Binder variants for a putative restriction endonuclease domain-containing protein

The target was a putative restriction endonuclease domain-containing protein from Gammaproteobacteria.

Target sequence: MPIVKHNVKLSVEEYLEGEQHSDIRHEYERGEVVAMVGASRNHGRIAGNVFVTLHQHLAETPCDVFMSDMKVHVDDCFFYPDVVVGCDAEDNHDFYLERPVLIVEVLSETTAHRDRTVKRLAYQSIPTLQEYLLLEQDRPRAELYRRGQPGWDLAIHGPGEQIQLASIDLALAVDELYRGVRFKPEG

Starting minibinder sequence: RDELGEGDTIHRFAFEFDDAGSDNPDDNTAILIIYESEDGEFLVEPFLGKNPSLYPDARRLAVEYLRAQ

The two are predicted to dock like this:
């Protein structure tokens, strides 16, 4: 008869090894894992518009832009942001970043609370992080958290406005991030 | 991204089989994640283990454990 242990905490080593063999991605929070699923059509369009814009802007710089599959490691947590930018050549782990400068999340109805609370606070504890951008998928609305002196400032942007990403010296048009996005759930 | 099992209760199980026929302890262990819906349905995900032949027994034992609660 096997030994059965319920409610075990996974070590970071167990998480990383399991994650490499898994067919789906999991986020990790201090011993607990949550499986991630595919995203909506709007989520994909918005994240893609962000990635293309950032990738083109950063092409001749030392910064790297990753979409979807790069983990961010902070404290005892691993998260998969939709888009992440790192500019530190010594932050070169194959499967995660520890020193990002910009993180972008496209919100869904089921994840918006965590992205604004638990994940935001974890990301804001990363000393290198300068900006955290949250994009709604059901309307053209952006929330930009920017590191201040001290603390963080919040700016909200809507249609016709530009988002100033000081971390990477880029002005993003809100309308461009939402190009091709449909706000009614019809095929 | 959405999360699998949003609103479910999440269970994590570790199993250590002492008669799986291997002298390597890693070959005798398995970790499962189980998502329990409010309706009492279970979705079982093998997460870590080098011996997949253990998963049918591990799955059954985990579900029996949860139903006995």
């Amino acid at each position: 008869m096997p030994i059965v242990k319920h409610n075990v905490k996974l070590s970071v080593e167990e998480y990383l090894e399991g994650e490499q063999h898994s067919d789906i991605r999991h986020e990790y929070e201090r011993g607990e894992v949550v499986a991630m699923v595919g995203a909506s059509r709007n989520h994909g369009r918005i994240a893609g518009n962000v990635f293309v814009t950032l990738h083109q802007h950063l092409a001749e710089t030392p910064c790297d832009v990753f979409m979807s599959d790069m983990k961010v490691h902070v404290d005892d947590c691993f998260f998969y942001p939709d888009v992440v930018v790192g500019c530190d050549a010594e932050d070169n782990h194959d499967f995660y970043l520890e020193r990002p400068v910009l993180i972008v999340e496209v919100l869904s109805e089921t994840t918006a609370h965590r992205d604004r609370t638990v994940k935001r606070l974890a990301y804001q504890s990363i000393p290198t992080l300068q900006e955290y951008l949250l994009l709604e998928q059901d309307r053209p609305r952006a929330e930009l958290y920017r590191r201040g002196q001290p603390g963080w400032d919040l700016a909200i942007h809507g249609p016709g406005e530009q988002i100033q990403l000081a971390s990477i010296d880029l002005a993003l048009a809100v309308d461009e991030l939402y190009r091709g996005v449909r706000f009614k759930p019809e095929g | 991204r959405d999360e699998l099992g949003e609103g479910d209760t999440i269970h994590r199980f570790a199993f250590e089989f002492d008669d799986a026929g291997s002298d390597n302890p890693d070959d005798n262990t398995a970790i499962l994640i189980i998502y329990e819906s409010e309706d009492g349905e279970f979705l079982v995900e093998p997460f870590l283990g080098k011996n997949p032949s253990l998963y049918p027994d591990a799955r059954r034992l985990a579900v029996e454990y949860l139903r006995a609660q």

All structures and binding effects described here were computed, not measured.

Trial 1. F47L/L66Y edited a strand and the helix of the starting binder. F47 lay against target L10, Y15, G18 and H26, while L66 only grazed target H6. The change was predicted to hurt binding badly and was dropped. No reliable complex emerged. Leucine may have been too small to replace the broad ring at position 47, though the tyrosine could also have contributed.

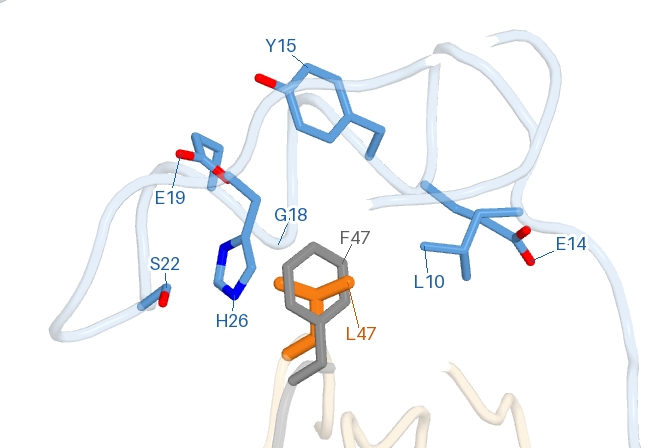
Binder edit F47L, with the old side chain in gray, the new one in orange, and target residues including L10, Y15, G18 and H26 in blue. Dashes in these pictures mark polar contacts in a single prediction; only those that persist from model to model count as bonds in the text.

Trial 2. D2Y/F13L replaced a loop aspartate that hydrogen-bonded to target V37, S108 and T110, and a first-strand ring that touched target V4 and H6. The variant showed essentially unchanged predicted binding and was not kept. Binder Y2 found no steady partner, R1 lost its contacts, and L13 retained only target H6. The contacts at the binder's N-terminal tip were apparently worth little.

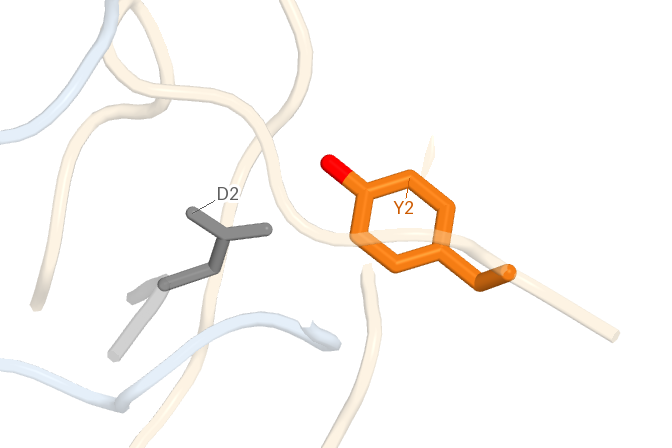
Binder edit D2Y, with the old binder overlaid on the new pose and no target residue near enough to draw.

Trial 3. R1Q/F47S changed the binder's first residue, which contacted target M36 and H43, along with the ring beside target L10 and Y15. Predicted binding strength shrank sharply, and the pair was discarded. The binder could not be placed with confidence. Both variants lacking F47 had now fared very poorly, suggesting a need for its large nonpolar surface, although neither tested it alone.

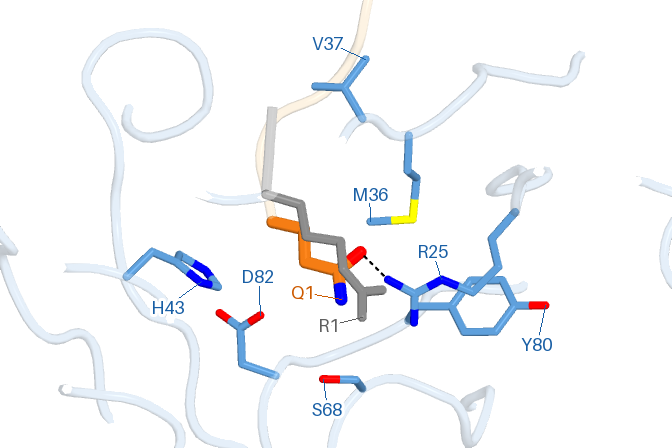
Binder edit R1Q, with target residues including M36, V37 and H43.

Trial 4. D2H/L48I altered the aspartate bonded to target V37, S108 and T110, plus a third-strand leucine resting on target E14 and E17. The change was neutral for predicted binding, so the starting design stayed. Binder I48 kept target E14, H2 made no lasting contact, and E45 gained a hydrogen bond to target S22. Again the bonds made by D2 looked dispensable.

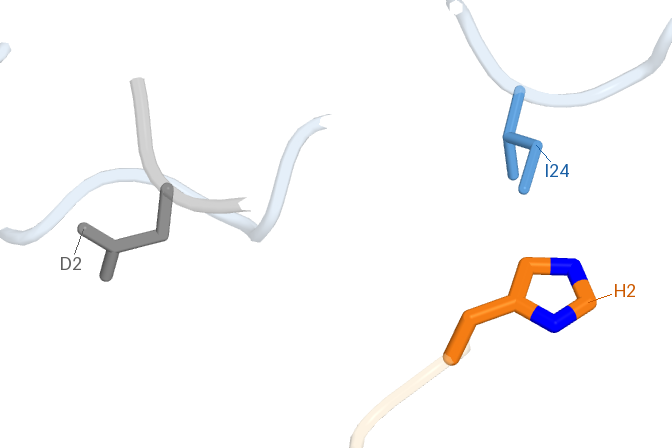
Binder edit D2H near target I24, with the old binder overlaid on the new pose.

Trial 5. F13V/I33S shortened two strand residues: F13, which touched target V4 and H6, and I33, which met target V33. The variant showed far poorer predicted binding and was set aside. There was no trustworthy pose to inspect. A small polar serine would plausibly cover a target valine poorly, but this trial could not separate the two edits.

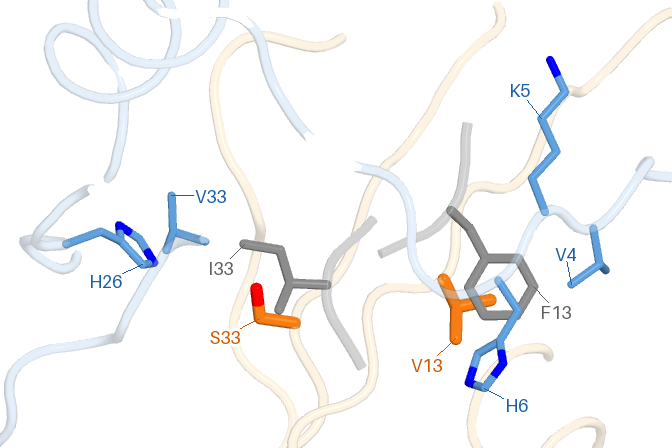
Binder edits F13V/I33S, with target V4, K5, H6, H26 and V33.

Trial 6. A14D/E45T replaced an alanine that paired with the backbone of target K5 and touched V8, and a glutamate hydrogen-bonded to target H26. Computed binding strength shrank, and neither edit was kept. The bound arrangement was uncertain. A charge beside the nonpolar target V8, or a threonine too short to reach target H26, might have been responsible.

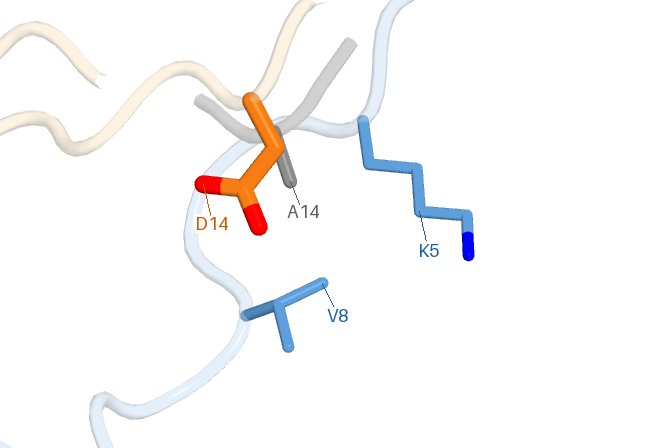
Binder edit A14D, with target K5 and V8.

Trial 7. L4H changed a loop leucine that leaned on target A35 and V37 and shared a backbone hydrogen bond with A35. The change was predicted to be neutral for binding and was not adopted. Histidine only brushed target A35, and binder E3 let go of target V34 and M36, while binder E45 picked up target I24. The leucine's packing seemed to add little overall.

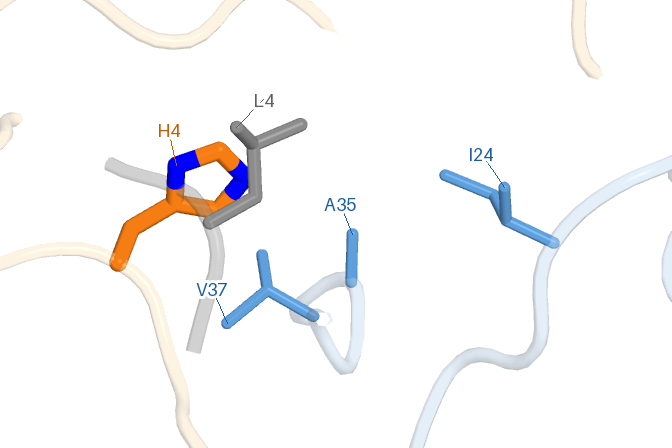
Binder edit L4H, with target I24, A35 and V37.

Trial 8. I34V/K50R made two conservative swaps. Second-strand I34 had no persistent target contact, and loop residue K50 just reached target E17. The variant showed better predicted binding and became the best design so far, carrying both edits forward. Neither new residue held a steady contact, and although binder R12 gained packing against target V8, the contacts did not clearly explain the gain.

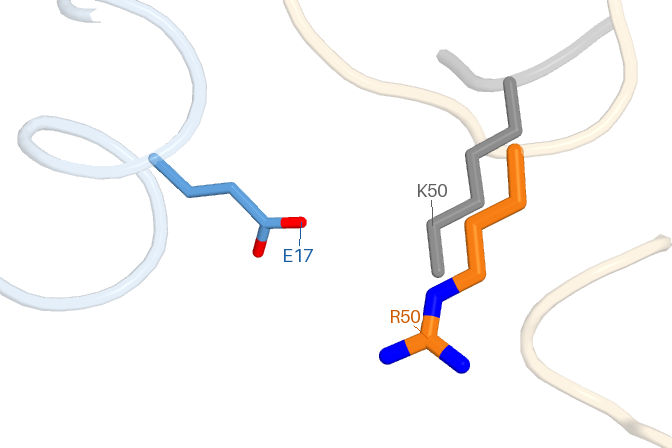
Binder edit K50R, with target E17.

Trial 9. R12M/I33L edited the first two strands. R12 hydrogen-bonded to the backbone of target N7 and V8 and lay against V8, L10 and E32, while I33 touched target V33. Modelled binding strength fell, so the pair was dropped. M12 kept backbone pairing but lost target E32. L33 reached target H26, which lost its hydrogen bond to binder E45. Either loss could have mattered.

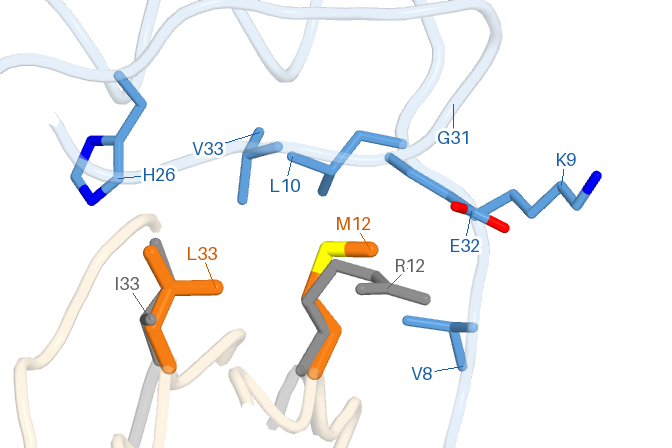
Binder edits R12M/I33L, with target residues including V8, L10, H26, E32 and V33.

Trial 10. A14T/I31K replaced the alanine beside target K5 and V8 and a second-strand isoleucine touching target L10 and E14. The change was predicted to hurt binding severely and was rejected. Binder K31 formed a salt bridge with target E14 but left L10, while binder T14 kept its backbone bond but left target V8. The new charge pairing probably could not repay the nonpolar packing lost across the two sites.

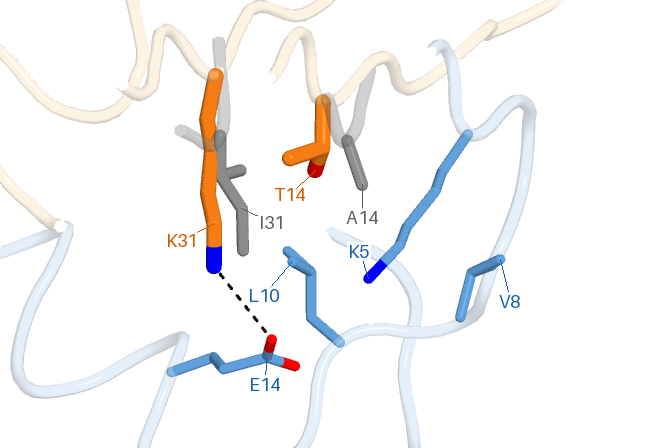
Binder edits A14T/I31K, with target K5, V8, L10 and E14.

Trial 11. F17Y/L48G added a hydroxyl to the loop ring on target P2 and removed the side chain lying on target E14 and E17. The variant showed about the same predicted binding and was not retained. Binder Y17 still met target P2, and G48 made a backbone hydrogen bond to target S22. The leucine appeared replaceable, perhaps because new contacts offset its removal.

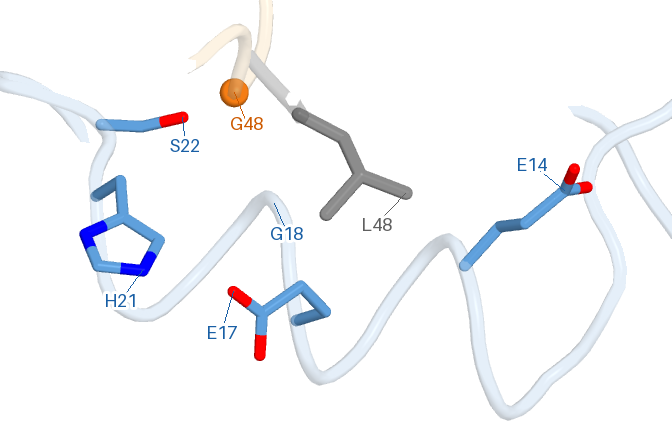
Binder edit L48G, with target E14, E17, G18, H21 and S22.

Trial 12. F15V trimmed a first-strand ring that rested on target V4. Predicted binding strength grew greatly, making this the best design so far. The valine itself only skimmed target P2, I3 and V4, but binder E16, Y35 and Y65 gained packing against target K5, A35 and V4, respectively. A smaller, strand-favoring residue may have let the surrounding surface settle closer to the target.

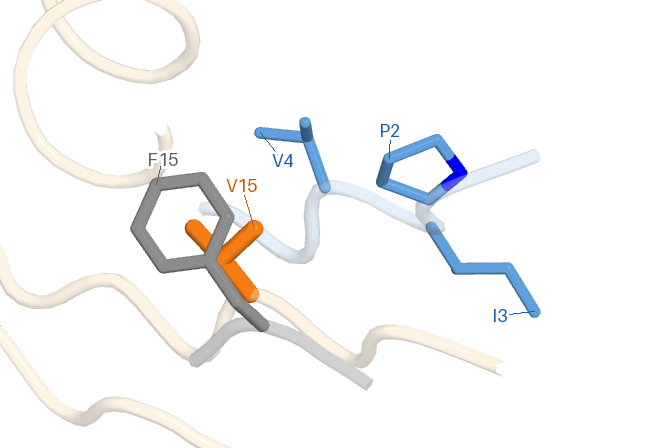
Binder edit F15V, with target P2, I3 and V4.

Trial 13. L4W/R12D changed the loop leucine, now touching target V37, and the arginine that paired with target N7 and V8 and lay against V8 and E32. The change hurt predicted binding and was left behind. W4 spread over target A35, M36 and V37, whereas D12 kept only backbone pairing. A short, negative side chain near target E32 was a plausible cause, though the tryptophan could not be cleared.

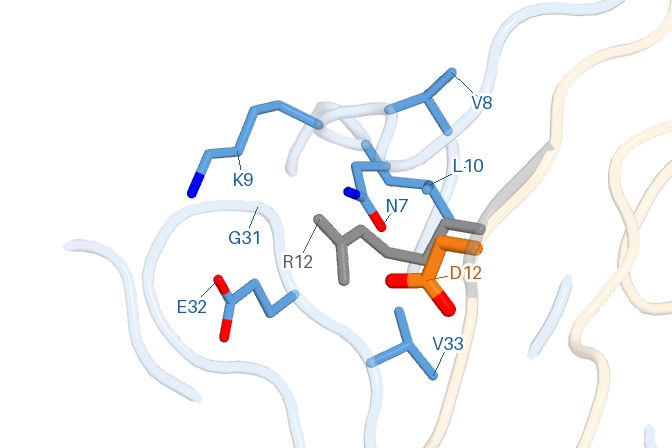
Binder edit R12D, with target residues including N7, V8 and E32.

Trial 14. L4P/D18P put prolines into two loops, where L4 touched target V37 and D18 hydrogen-bonded to the backbone of target M1. The variant showed better predicted binding and took over as the best design so far. Binder P4 sat against target I24 and A35, P18 made only glancing contact, and D19 now supplied the bond to target M1. Proline restricts backbone motion, so either edit may have steadied a useful loop shape.

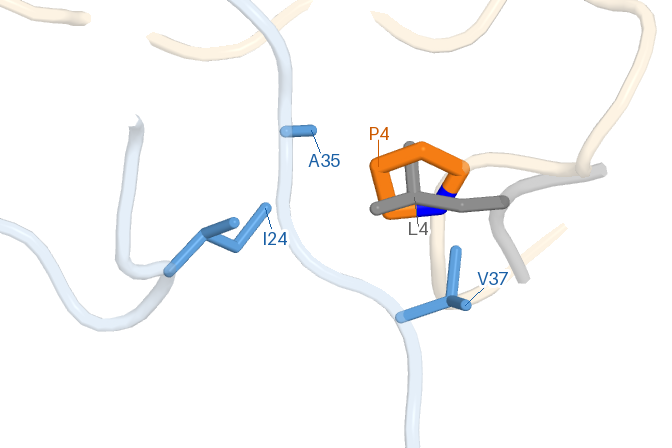
Binder edit L4P, with target I24, A35 and V37.

Trial 15. E16M replaced a first-strand glutamate that paired with the backbone of target I3 and formed a salt bridge with target K5. Predicted binding strength persisted, and the edit was not taken up. Methionine preserved the backbone bond and the packing against target K5 without the charge. The salt bridge therefore seemed unnecessary, as is common for charge pairs exposed to water.

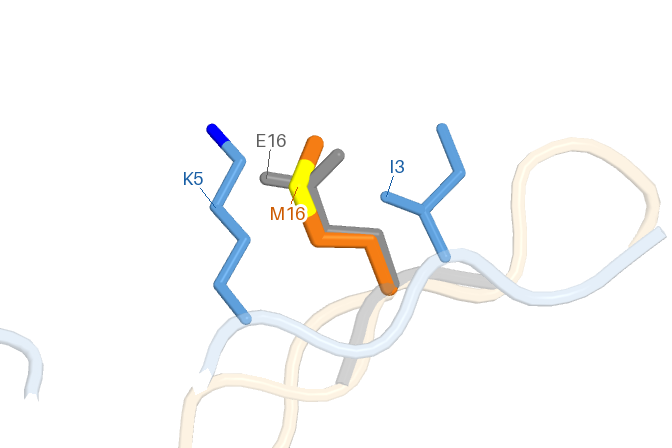
Binder edit E16M, with target I3 and K5.

Trial 16. F13V, this time alone, removed the ring on target V4 and H6. The change was neutral for modelled binding, and F13 stayed. The valine made only faint contacts, while binder V15 closed onto target V4. This pointed toward I33S as the costly edit in trial 5, with the caveat that the binder had since changed, including at nearby position 15.

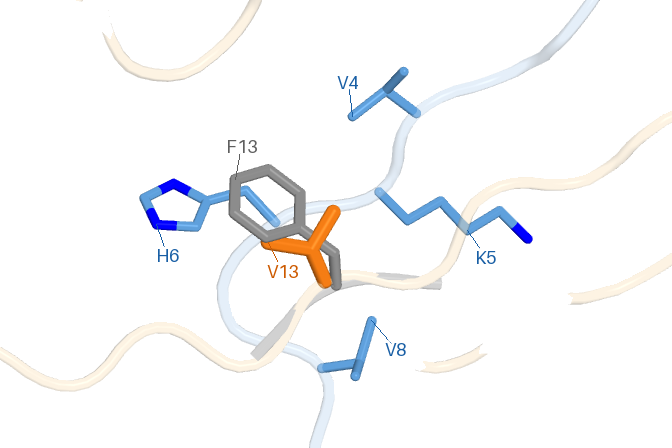
Binder edit F13V, with target V4, K5, H6 and V8.

Trial 17. P18W/L48T changed the proline that grazed target M1, P2 and I3 and the leucine on target E14, E17 and G18. The variant showed poorer predicted binding and was dropped. W18 lay against target M1, but binder D19 lost its bond there. T48 made little contact, and binder I31 and I33 lost target L10 and H26, respectively. Since isoleucine and glycine had been tolerated at 48, a disturbed loop or a cost specific to threonine seemed likelier than a need for leucine.

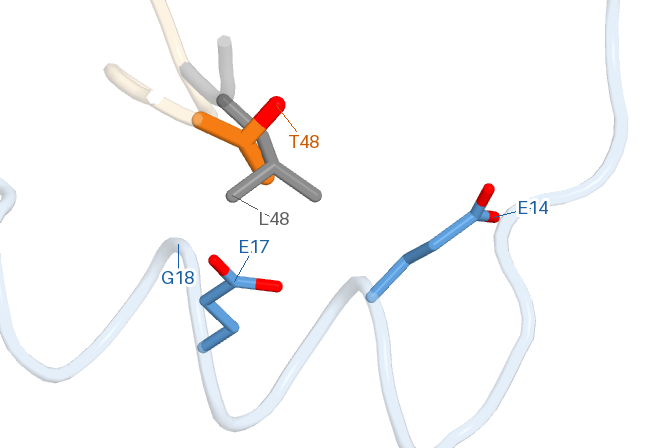
Binder edit L48T, with target E14, E17 and G18.

Trial 18. R12M/R59A removed two arginines, one along target N7, V8 and E32 and one in the helix with no regular target contact. Expected binding strength held level, and the pair was not kept. M12 maintained backbone pairing and touched target V8 and L10. A long uncharged side chain apparently sufficed, casting suspicion on I33L in trial 9, though that trial began from a different design.

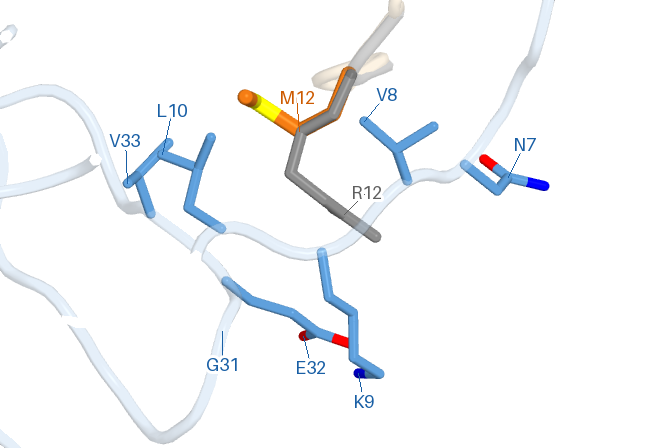
Binder edit R12M, with target residues including N7, V8, L10 and E32.

The best design overall came from trial 14 and carried L4P/F15V/D18P/I34V/K50R. It was predicted to bind far better than the start, with a confidently modelled interface.

Final sequence: RDEPGEGDTIHRFAVEFPDAGSDNPDDNTAILIVYESEDGEFLVEPFLGRNPSLYPDARRLAVEYLRAQ

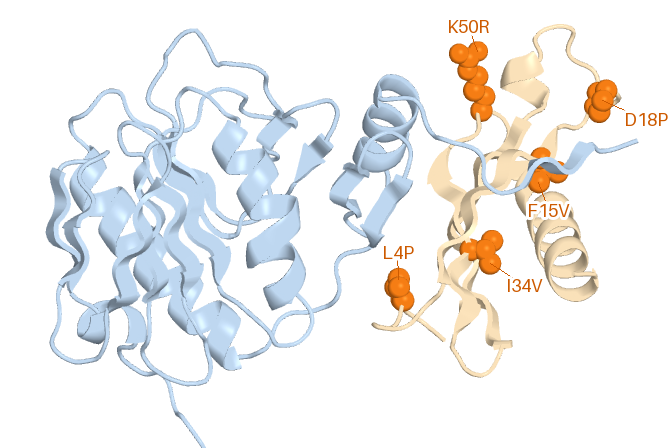
The whole final complex, with the target in pale blue, the binder in pale orange, and side chains that differ from the start as orange spheres.

The predictions favored a binder whose first strand paired with the target's N-terminal stretch, through backbone bonds from binder positions 12, 14 and 16 to target I3, K5, N7 and V8. Along that strand, they favored a long side chain at 12, alanine at 14 and, most clearly, valine over phenylalanine at 15. Position 13 accepted smaller nonpolar residues, and 16 did not need its charge.

Beside this pairing, the preferred designs kept a nonpolar patch: binder F47 against target L10, Y15 and H26, binder I31 against target L10, and binder I33 against target V33 and H26. Binder E45 added hydrogen bonds to target S22 and H26. In the binder's loops, the predictions favored prolines at 4 and 18, taken together.

The edits to avoid, all inferred from paired changes, were shrinking binder F47, putting polar or charged residues at 14, 31 or 33, and placing aspartate at 12. I33L, E45T and the P18W/L48T pair also deserved caution. Overall, the predictions favored intact backbone pairing and well-fitted nonpolar side chains over extra bulk or additional salt bridges.